# Reading the interface between a minibinder and YvoA

The target is the HTH-type transcriptional repressor YvoA: MSADATPDRPVRFPERGSGPSPLWAQTAELIQDEIQRRGLTAGARLPPERELGERLDISRVTLRKALAHLVDQGLVTASHGRGWFVAAPVAPREWPNDLESFTATARRKHMTPSSLVLHQDLRPATLDDADRLDVPAGAPLLRLERVRLLDDVRIAVDRTLLVATLAPGLDAVDFAKASLFEELHARGVELDRSETTIEARGADRTLADHLAIEPGSPVLALDQTIYARDQRPVLLSTVEYSGDRYRLRTTLQPR

The starting design is a 90-residue minibinder: GKTFTLTVTVDIEVRAGDGRSIRVRETIDLPIDSDGDDEAAVRLLERLAMPVAWLVALDMYIRFAEALGAPASDLEVDASAEIEITARDN

Modelled complex:
């Protein structure tokens, strides 16, 4: 680390090129360099505008344009009346790590999953399914639809479409007793990650009947594409959770 | 206006007494436009953060517990979440 810069040390300016950048853009680079030089980290406060303007020998208008540019790029944030800061996530209250609470709840309650098979058959992939699963249209998919229960309470309906050619013979498995993920693993399909979209919906009549809830009741739908370790898509899953039922299995209290 | 995005990353591992385990890390982004009320948008996402994290953890737990096939009393769960709310101008 060099010694503290003296007040008289010249500010380094970027060299002007053949296509000169506007003064505010050059100012933005100087501010960025100063942040790095001083080792300022996320959340650190920048000097007040007046001080910055004096140190950089620039107008307030130019400085504000430079700072606005840095805000637009996510490098600096503004807090009205409090000044300018090196960007941090818009954040964070201290969130209790409620998944530690989930962990404790799972251990204490012995949350026991089970399922009821609604449908199990082979279907040809639609164009949309084929595109999402990177298979030819019409490719055989295993359709597996189940009610999910937790401690004998119906909490969700799971609709899965799986690339049948990845797991020969899977269509004959008794999924009232067997696990889909275990059967995939046994066949050399190692699941790695998922990409999930969440959507709020009202339960249609069929879903409501399966969950024993009123039609129109609120549900959260998780629409997932699940990938194998080699990054090939393996299955599509939509799981619709009853908002009232799933809440009974968690401690969702504001802190 | 601004767009605020809630990002929830859940890391969950479920282990059976026989040494088998499954672990997954899942990331979900939920963007909303503030429509000029930035504070309300952030408050909404703050209220959603833990319910979303719990739902994701529950979903993965159900699948992993089923796959491991052990009684729930023999399962060990280790779960954590990273929660982040970010902003960008539209």
């Amino acid at each position: 680390m060099s010694a503290d810069a003296t007040p008289d040390r010249p500010v380094r300016f970027p060299e002007r090129g053949s296509g000169p950048s506007p003064l505010w853009a050059q100012t933005a680079e100087l501010i960025q360099d100063e942040i790095q030089r001083r080792g300022l980290t996320a959340g650190a406060r920048l000097p007040p505008e007046r001080e910055l303007g004096e140190r950089l020998d620039i107008s307030r208008v130019t400085l504000r344009k430079a700072l606005a540019h840095l805000v637009d790029q996510g490098l600096v944030t503004a807090s009205h009346g409090r000044g300018w800061f090196v960007a941090a996530p818009v954040a964070p209250r201290e969130w209790p790590n409620d998944l530690e609470s989930f962990t404790a709840t799972a251990r204490r309650k012995h949350m026991t999953p089970s399922s009821l098979v609604l449908h199990q058959d082979l279907r040809p992939a639609t164009l949309d399914d084929a595109d999402r699963l990177d298979v030819p249209a019409g490719a055989p998919l295993l359709r597996l639809e189940r009610v999910r229960l937790l401690d004998d309470v119906r909490i969700a309906v799971d609709r899965t479409l799986l690339v049948a050619t990845l797991a020969p013979g899977l269509d004959a498995v008794d999924f009232a007793k067997a696990s889909l993920f275990e059967e995939l693993h046994a066949r050399g399909v190692e699941l790695d990650r998922s990409e999930t979209t969440i959507e709020a919906r009202g339960a249609d009549r069929t879903l409501a009947d399966h969950l024993a809830i009123e039609p129109g009741s609120p549900v959260l739908a998780l629409d997932q594409t699940i990938y194998a370790r080699d990054q090939r898509p393996v299955l599509l899953s939509t799981v619709e959770y009853s908002g009232d039922r799933y809440r009974l299995r968690t401690t969702l209290q504001p802190r | 206006g601004k767009t605020f995005t809630l990002t929830v990353t859940v890391d969950i591992e479920v282990r059976a007494g026989d040494g088998r385990s499954i672990r997954v890390r899942e990331t979900i982004d939920l963007p909303i436009d503030s429509d000029g009320d930035d504070e309300a948008a952030v408050r909404l996402l703050e209220r959603l953060a833990m319910p979303v994290a719990w739902l994701v953890a529950l979903d993965m737990y159900i699948r992993f517990a089923e796959a491991l096939g052990a009684p729930a009393s023999d399962l060990e769960v280790d779960a954590s979440a990273e929660i982040e709310i970010t902003a960008r101008d539209n």

At the site, the binder's helix lies across hydrophobic target residues, including L99, F102, L222 and Y246, and reaches the target's charged R146, R148 and D158. Binder strand 2 runs beside target S194 and T196, while strand 3 meets a target loop carrying W95 and L99.

All structures and outcomes here are computed predictions, not measurements. Each round makes its replacements in the running best, initially the starting design, and is ranked against it.

## Round 1: P51F/V77L

What verdict would you give P51F/V77L for binding the target?

Result: Unfavorable; predicted binding goes down sharply, and the starting design stays.

In the binder, P51 in the helix only grazes target Y246, and V77 on strand 3 rests against target F102. Both replacements add bulk, so crowding is plausible, but the variant cannot be placed reliably enough to check.

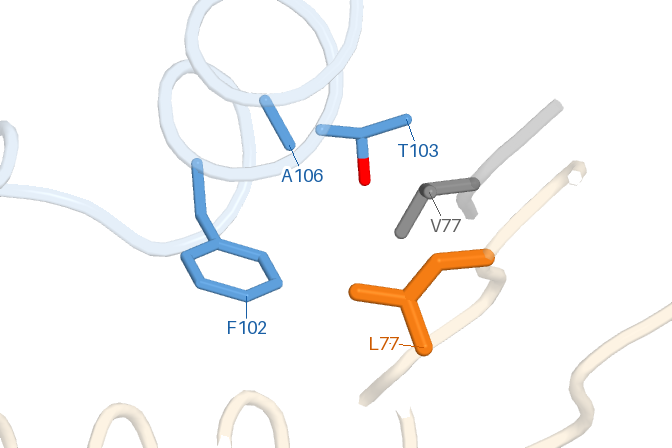
V77L is shown near target F102, T103 and A106, with the old side chain gray, the new one orange and target residues blue. These views use one predicted model apiece and draw its polar contacts as dashes; only those that persist from model to model count as bonds in the text.

## Round 2: E26D/A81G

How does E26D/A81G alter the interaction between binder and target?

Result: It leaves the predicted interaction about the same, and the pair is not kept.

On binder strand 2, the shorter D26 preserves the hydrogen bonds to target S194 and T196. On strand 3, glycine gives up alanine's contact with target L99. New contacts, including a backbone hydrogen bond between binder R25 and target S194, may offset that loss.

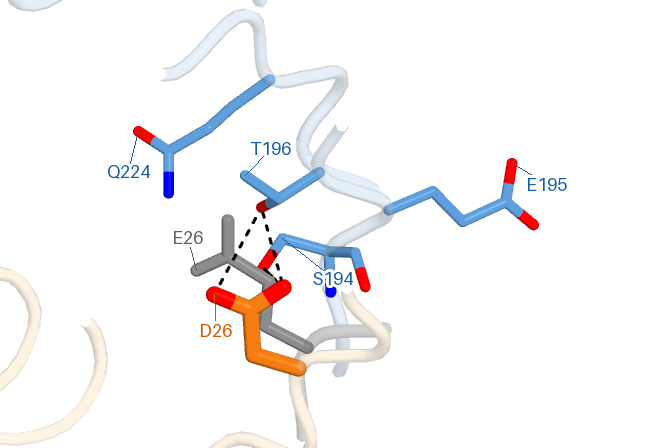
E26D is shown near target S194, T196 and Q224, with the old binder laid onto the new pose.

## Round 3: A57E/A72L

If you tried A57E/A72L, what outcome would you anticipate?

Result: A large decline in predicted binding, so both alanines stay.

Binder A57 sits in the helix against target L99 and F102, and A72 sits in a loop against target H110 and T112. No dependable pose emerges for the variant. Burying glutamate's charge among hydrophobic groups is probably costly, though the larger leucine could also contribute.

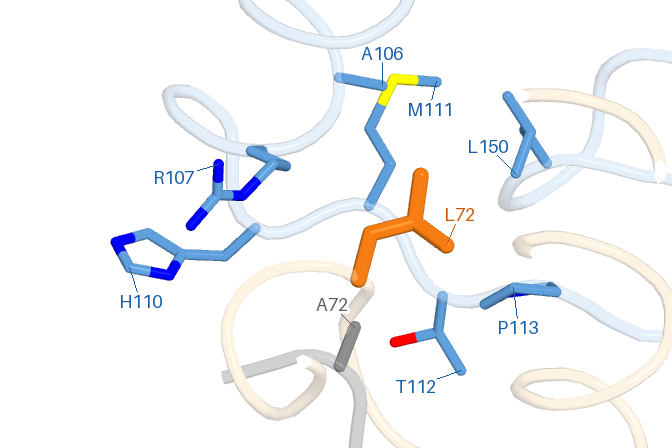
A72L is shown near target H110, M111, T112 and P113.

## Round 4: W54H/E66S

True or false: compared with the running best, W54H/E66S changes binding very little?

Result: False; modelled binding deteriorates greatly, and the pair is dropped.

In the binder's helix, W54 contacts target L99, S101 and F102 and hydrogen-bonds to the backbone of D98. Binder E66 forms salt bridges with target R146 and R148. Histidine offers less hydrophobic surface and serine has no charge, so either could matter; the new arrangement is uncertain.

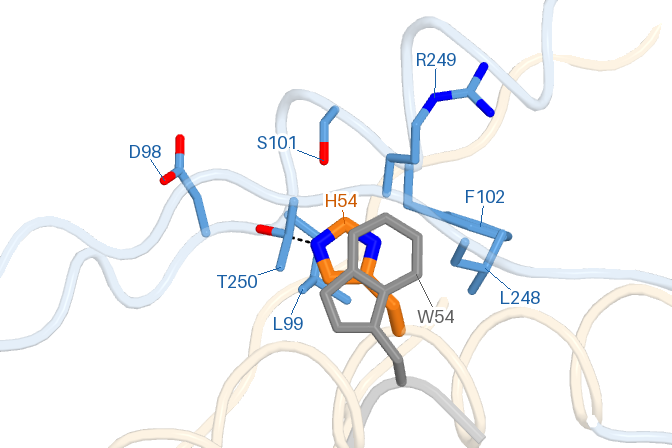
W54H is shown near target D98, L99, S101 and F102.

## Round 5: A67K/S80A

What's the binding verdict on A67K/S80A?

Result: Unfavorable: weaker predicted binding, with neither replacement kept.

The backbone of binder A67, in the helix, hydrogen-bonds to target S179, while S80 on strand 3 only brushes target N97 and L99. A long, charged lysine may be hard to accommodate, but without a trustworthy pose that remains a guess.

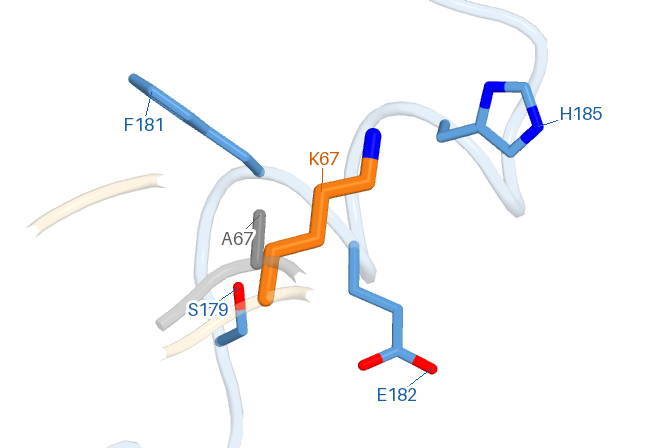
A67K is shown near target S179, F181, E182 and H185.

## Round 6: E26L/L55V

What verdict would you give E26L/L55V?

Result: Neutral; computed binding is essentially flat, and the running best stands.

Leucine at binder position 26 cannot make glutamate's hydrogen bonds to target S194 and T196. In the helix, V55 still meets target L220, L222 and Y241 but no longer reaches Y246. These losses may be minor, or balanced by binder L58 meeting target Y241 and binder D78 forming a salt bridge with target R107.

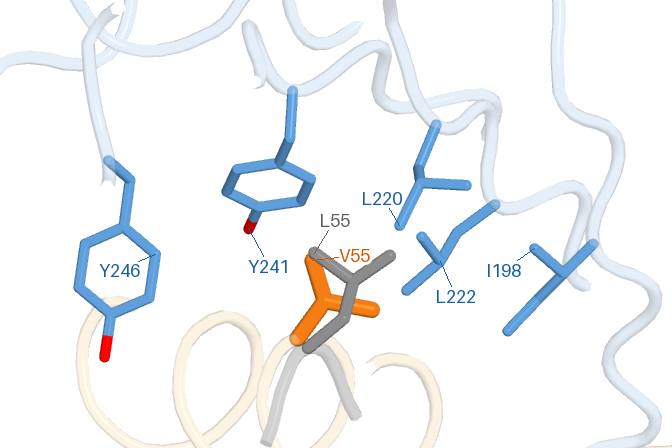
L55V is shown near target L220, L222, Y241 and Y246.

## Round 7: W54H/R63M

How does W54H/R63M alter the interaction?

Result: The predicted interaction is diminished, and the pair is set aside.

Binder R63, in the helix, forms a salt bridge with target D158, hydrogen-bonds to Q224 and S237, and leans on F181. Methionine cannot reproduce those polar bonds, and histidine again shrinks the ring at position 54. Both W54H variants lack a reliable pose, which casts suspicion on histidine without isolating it.

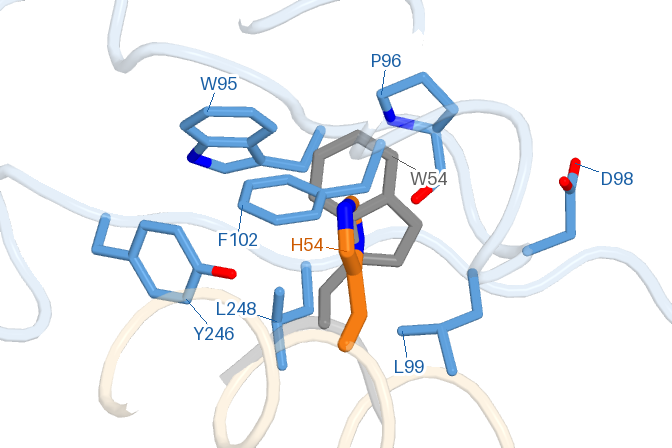
W54H is shown near target W95, D98, L99 and F102.

## Round 8: R63N/V77H

What would you anticipate from R63N/V77H?

Result: A decline in predicted binding; the starting design remains the running best.

Asparagine lacks the reach and charge that binder R63 brings to target D158. Histidine puts a polar ring where binder V77 meets target F102. Either mismatch could be responsible, and the variant's placement is too uncertain to separate them.

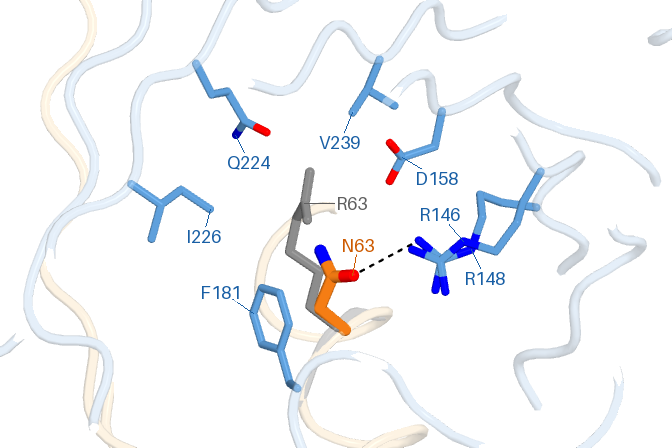
R63N is shown near target R148, D158, F181 and Q224.

## Round 9: I28A/A81Q

True or false: I28A/A81Q changes binding very little?

Result: False; predicted binding improves greatly, and this becomes the running best.

On binder strand 2, A28 keeps isoleucine's contact with target T196 and adds I198. On strand 3, Q81 retains target L99, adds N97 and hydrogen-bonds to the backbone of P96. Binder R25 gains a backbone hydrogen bond to target S194 as binder E26 loses its bond there.

The smaller residue may let the strands settle together, while glutamine's amide suits a loop with available backbone groups. Their separate shares are unknown.

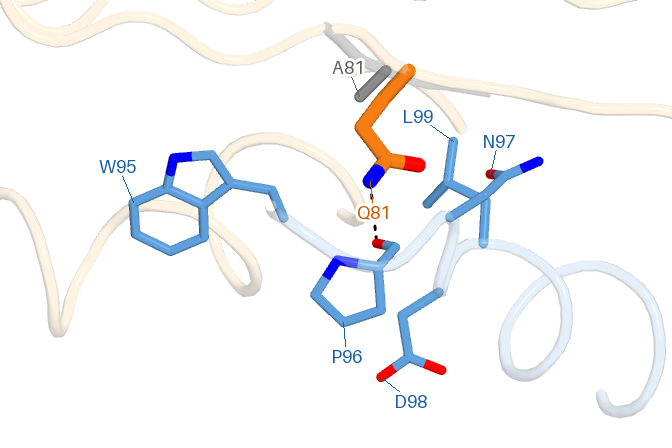
A81Q is shown near target P96, N97, D98 and L99.

## Round 10: A28H/D59F

What's the binding verdict on A28H/D59F?

Result: Unfavorable: much weaker predicted binding, so A28 and D59 stay.

Binder D59, in the helix, hydrogen-bonds to target Q224 and Y241. Phenylalanine exchanges those bonds for packing against target A156, V239 and Y241. Binder H28 gains hydrogen bonds to target S194, T196 and Q224, but the backbone bond between binder R25 and target S194 disappears. The new contacts apparently do not repay what is disturbed.

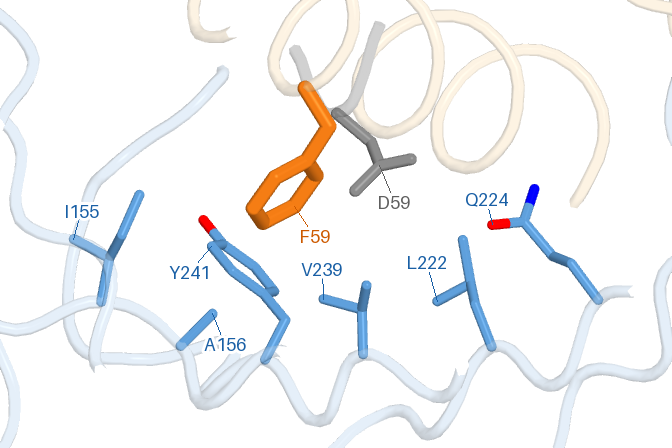
D59F is shown near target A156, Q224, V239 and Y241.

## Round 11: V24F/D29T

What verdict would you give V24F/D29T?

Result: Favorable; predicted binding goes up, and both replacements carry forward.

Both lie on binder strand 2. Where valine touches target D192 and R193, phenylalanine also reaches L191, S194 and I226, plausibly burying more hydrophobic surface. Binder T29 preserves backbone pairing with target T196 and I198 and adds a hydrogen bond to the T196 backbone. The gain comes although binder E46 loses its salt bridge to target R93.

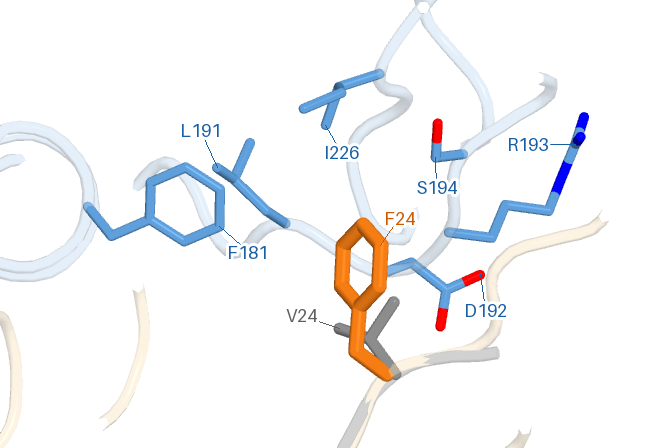
V24F is shown near target F181, L191, R193 and I226.

## Round 12: I12M/F64L

How does I12M/F64L alter the interaction?

Result: The modelled interaction is enhanced, giving a new running best.

On binder strand 1, I12 has no lasting target contact, whereas the longer, flexible methionine reaches target F102. In the helix, L64 keeps phenylalanine's contact with target F181. Packing also appears between binder A57 and target L99, and between binder I62 and target P113 and R148, suggesting that the pair seats the helix more snugly.

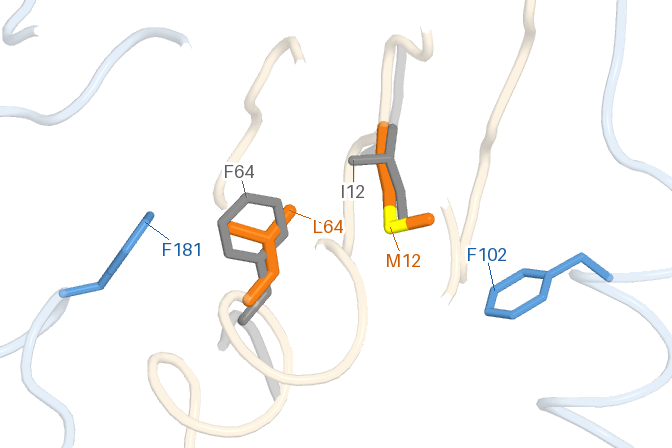
F64L and I12M are shown with target F102 and F181, with the old binder laid onto the new pose.

## Round 13: R20Y/E46R

If you tried R20Y/E46R, what would you expect?

Result: Essentially no change in predicted binding, and neither replacement is kept.

Binder position 20, on strand 2, goes from no steady contact to skimming target H185. In the helix, R46 lies against target W95, which glutamate only grazes. Both positions seem peripheral, so an added contact there may count for little.

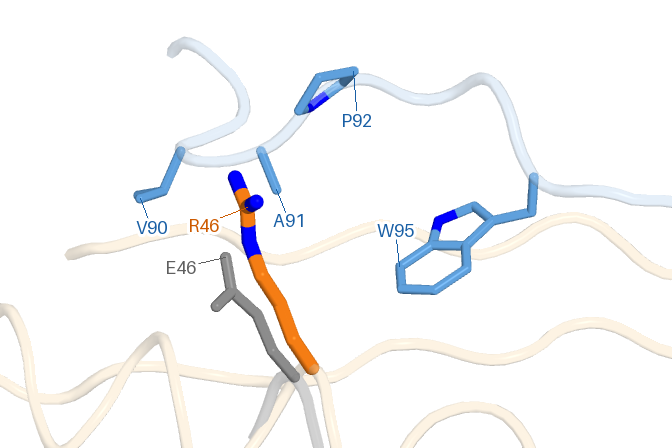
E46R is shown near target V90, A91, P92 and W95.

## Round 14: D59M/S80H

True or false: compared with the running best, D59M/S80H changes binding very little?

Result: False; computed binding deteriorates, and the pair is dropped.

Binder M59 contacts target R148, V239 and Y241 and has a backbone hydrogen bond to Y241, but aspartate's side-chain bonds to target Q224 and Y241 are gone. Binder position 80 hardly meets the target before or after. Together with round 10, this suggests that hydrophobic packing substitutes poorly for aspartate's polar bonds.

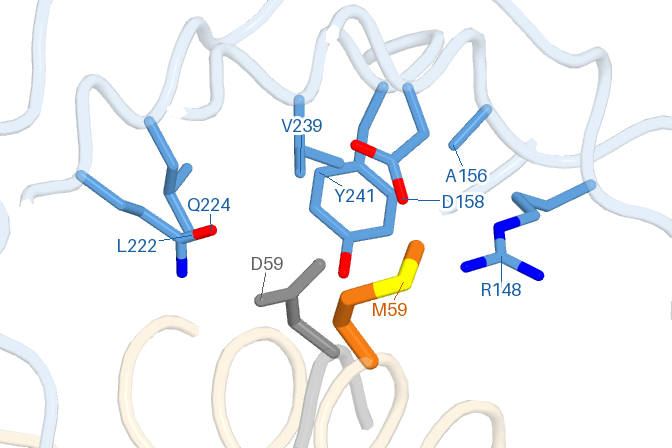
D59M is shown near target R148, Q224, V239 and Y241.

## Round 15: E46D/I85R

What's the binding verdict on E46D/I85R?

Result: Indifferent: no real change is predicted, and the running best stands.

The shorter D46 in the binder's helix loses its faint contact with target A91 and W95. On strand 3, R85 no longer makes the backbone hydrogen bond to target V90. This edge of the interface appears tolerant.

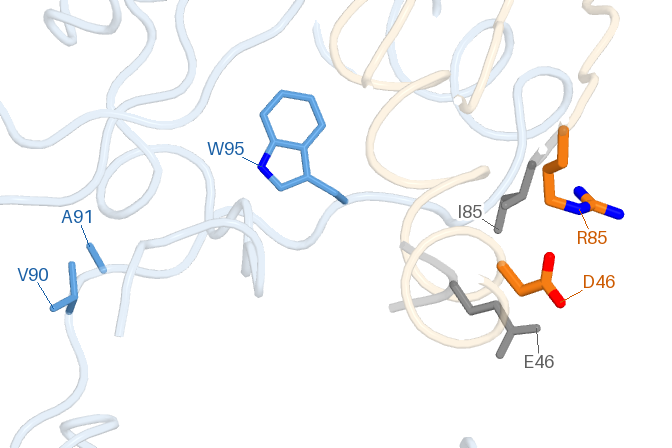
E46D and I85R are shown with target V90, A91 and W95.

## Round 16: T7S/F24W

What verdict would you give T7S/F24W?

Result: Unfavorable; predicted binding goes down, so T7 and F24 stay.

Binder S7, on strand 1, scarcely reaches target Q73. Binder W24 keeps all of phenylalanine's partners and adds a hydrogen bond to target S194, so the direct contacts do not explain the decline.

Elsewhere, alongside some gains, binder R25 loses its backbone bond to target D192, and target R148 switches its salt bridge from binder E66 to D59. The larger ring may shift the fit, though it is not tested alone.

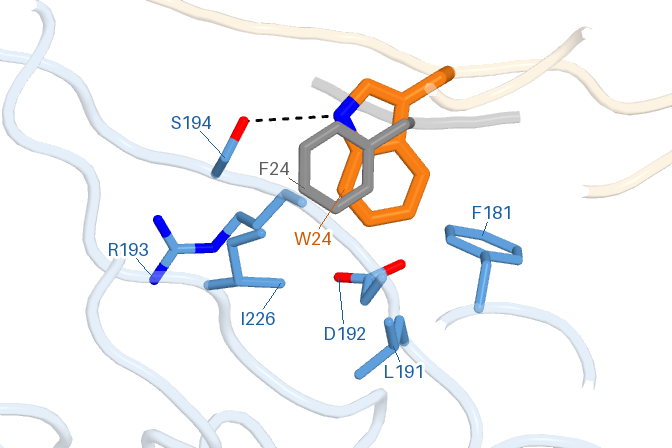
F24W is shown near target F181, L191, S194 and I226.

## The overall best design

The top-ranked design comes from round 12, carries I12M/V24F/I28A/D29T/F64L/A81Q and is predicted to bind far better than the start.

Its sequence is: GKTFTLTVTVDMEVRAGDGRSIRFRETATLPIDSDGDDEAAVRLLERLAMPVAWLVALDMYIRLAEALGAPASDLEVDASQEIEITARDN

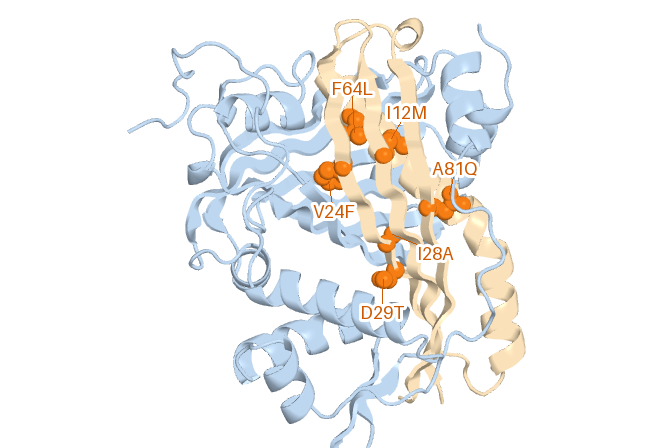
The whole final complex is shown with the target pale blue, the binder pale orange and the side chains that differ from the start as orange spheres.

## What does YvoA want from a binder?

The predictions favor a binder strand whose backbone pairs with the target from D192 to I198. Along it, they favor phenylalanine at 24 against target F181, L191 and I226, a small residue at 28 and threonine at 29. Around target L99 and F102, they favor hydrophobic cover from binder M12, W54, A57 and L58, with Q81 bonding to the nearby loop backbone.

The helix also has a polar role. The favored design keeps binder D59 for target Q224 and Y241, R63 for target D158, and E66 for target R146 and R148, beside a hydrophobic L64 on target F181. Binder positions 20, 26, 46 and 85 appear more forgiving.

Since replacements come in pairs, individual preferences remain inferences. With that limit, the predictions argue against hydrophobic residues at binder position 59, removing the charge at 63 or 66, adding charge at 57 or 67, histidine at 54, and extra bulk at 51, 72 or 77 or beyond phenylalanine at 24.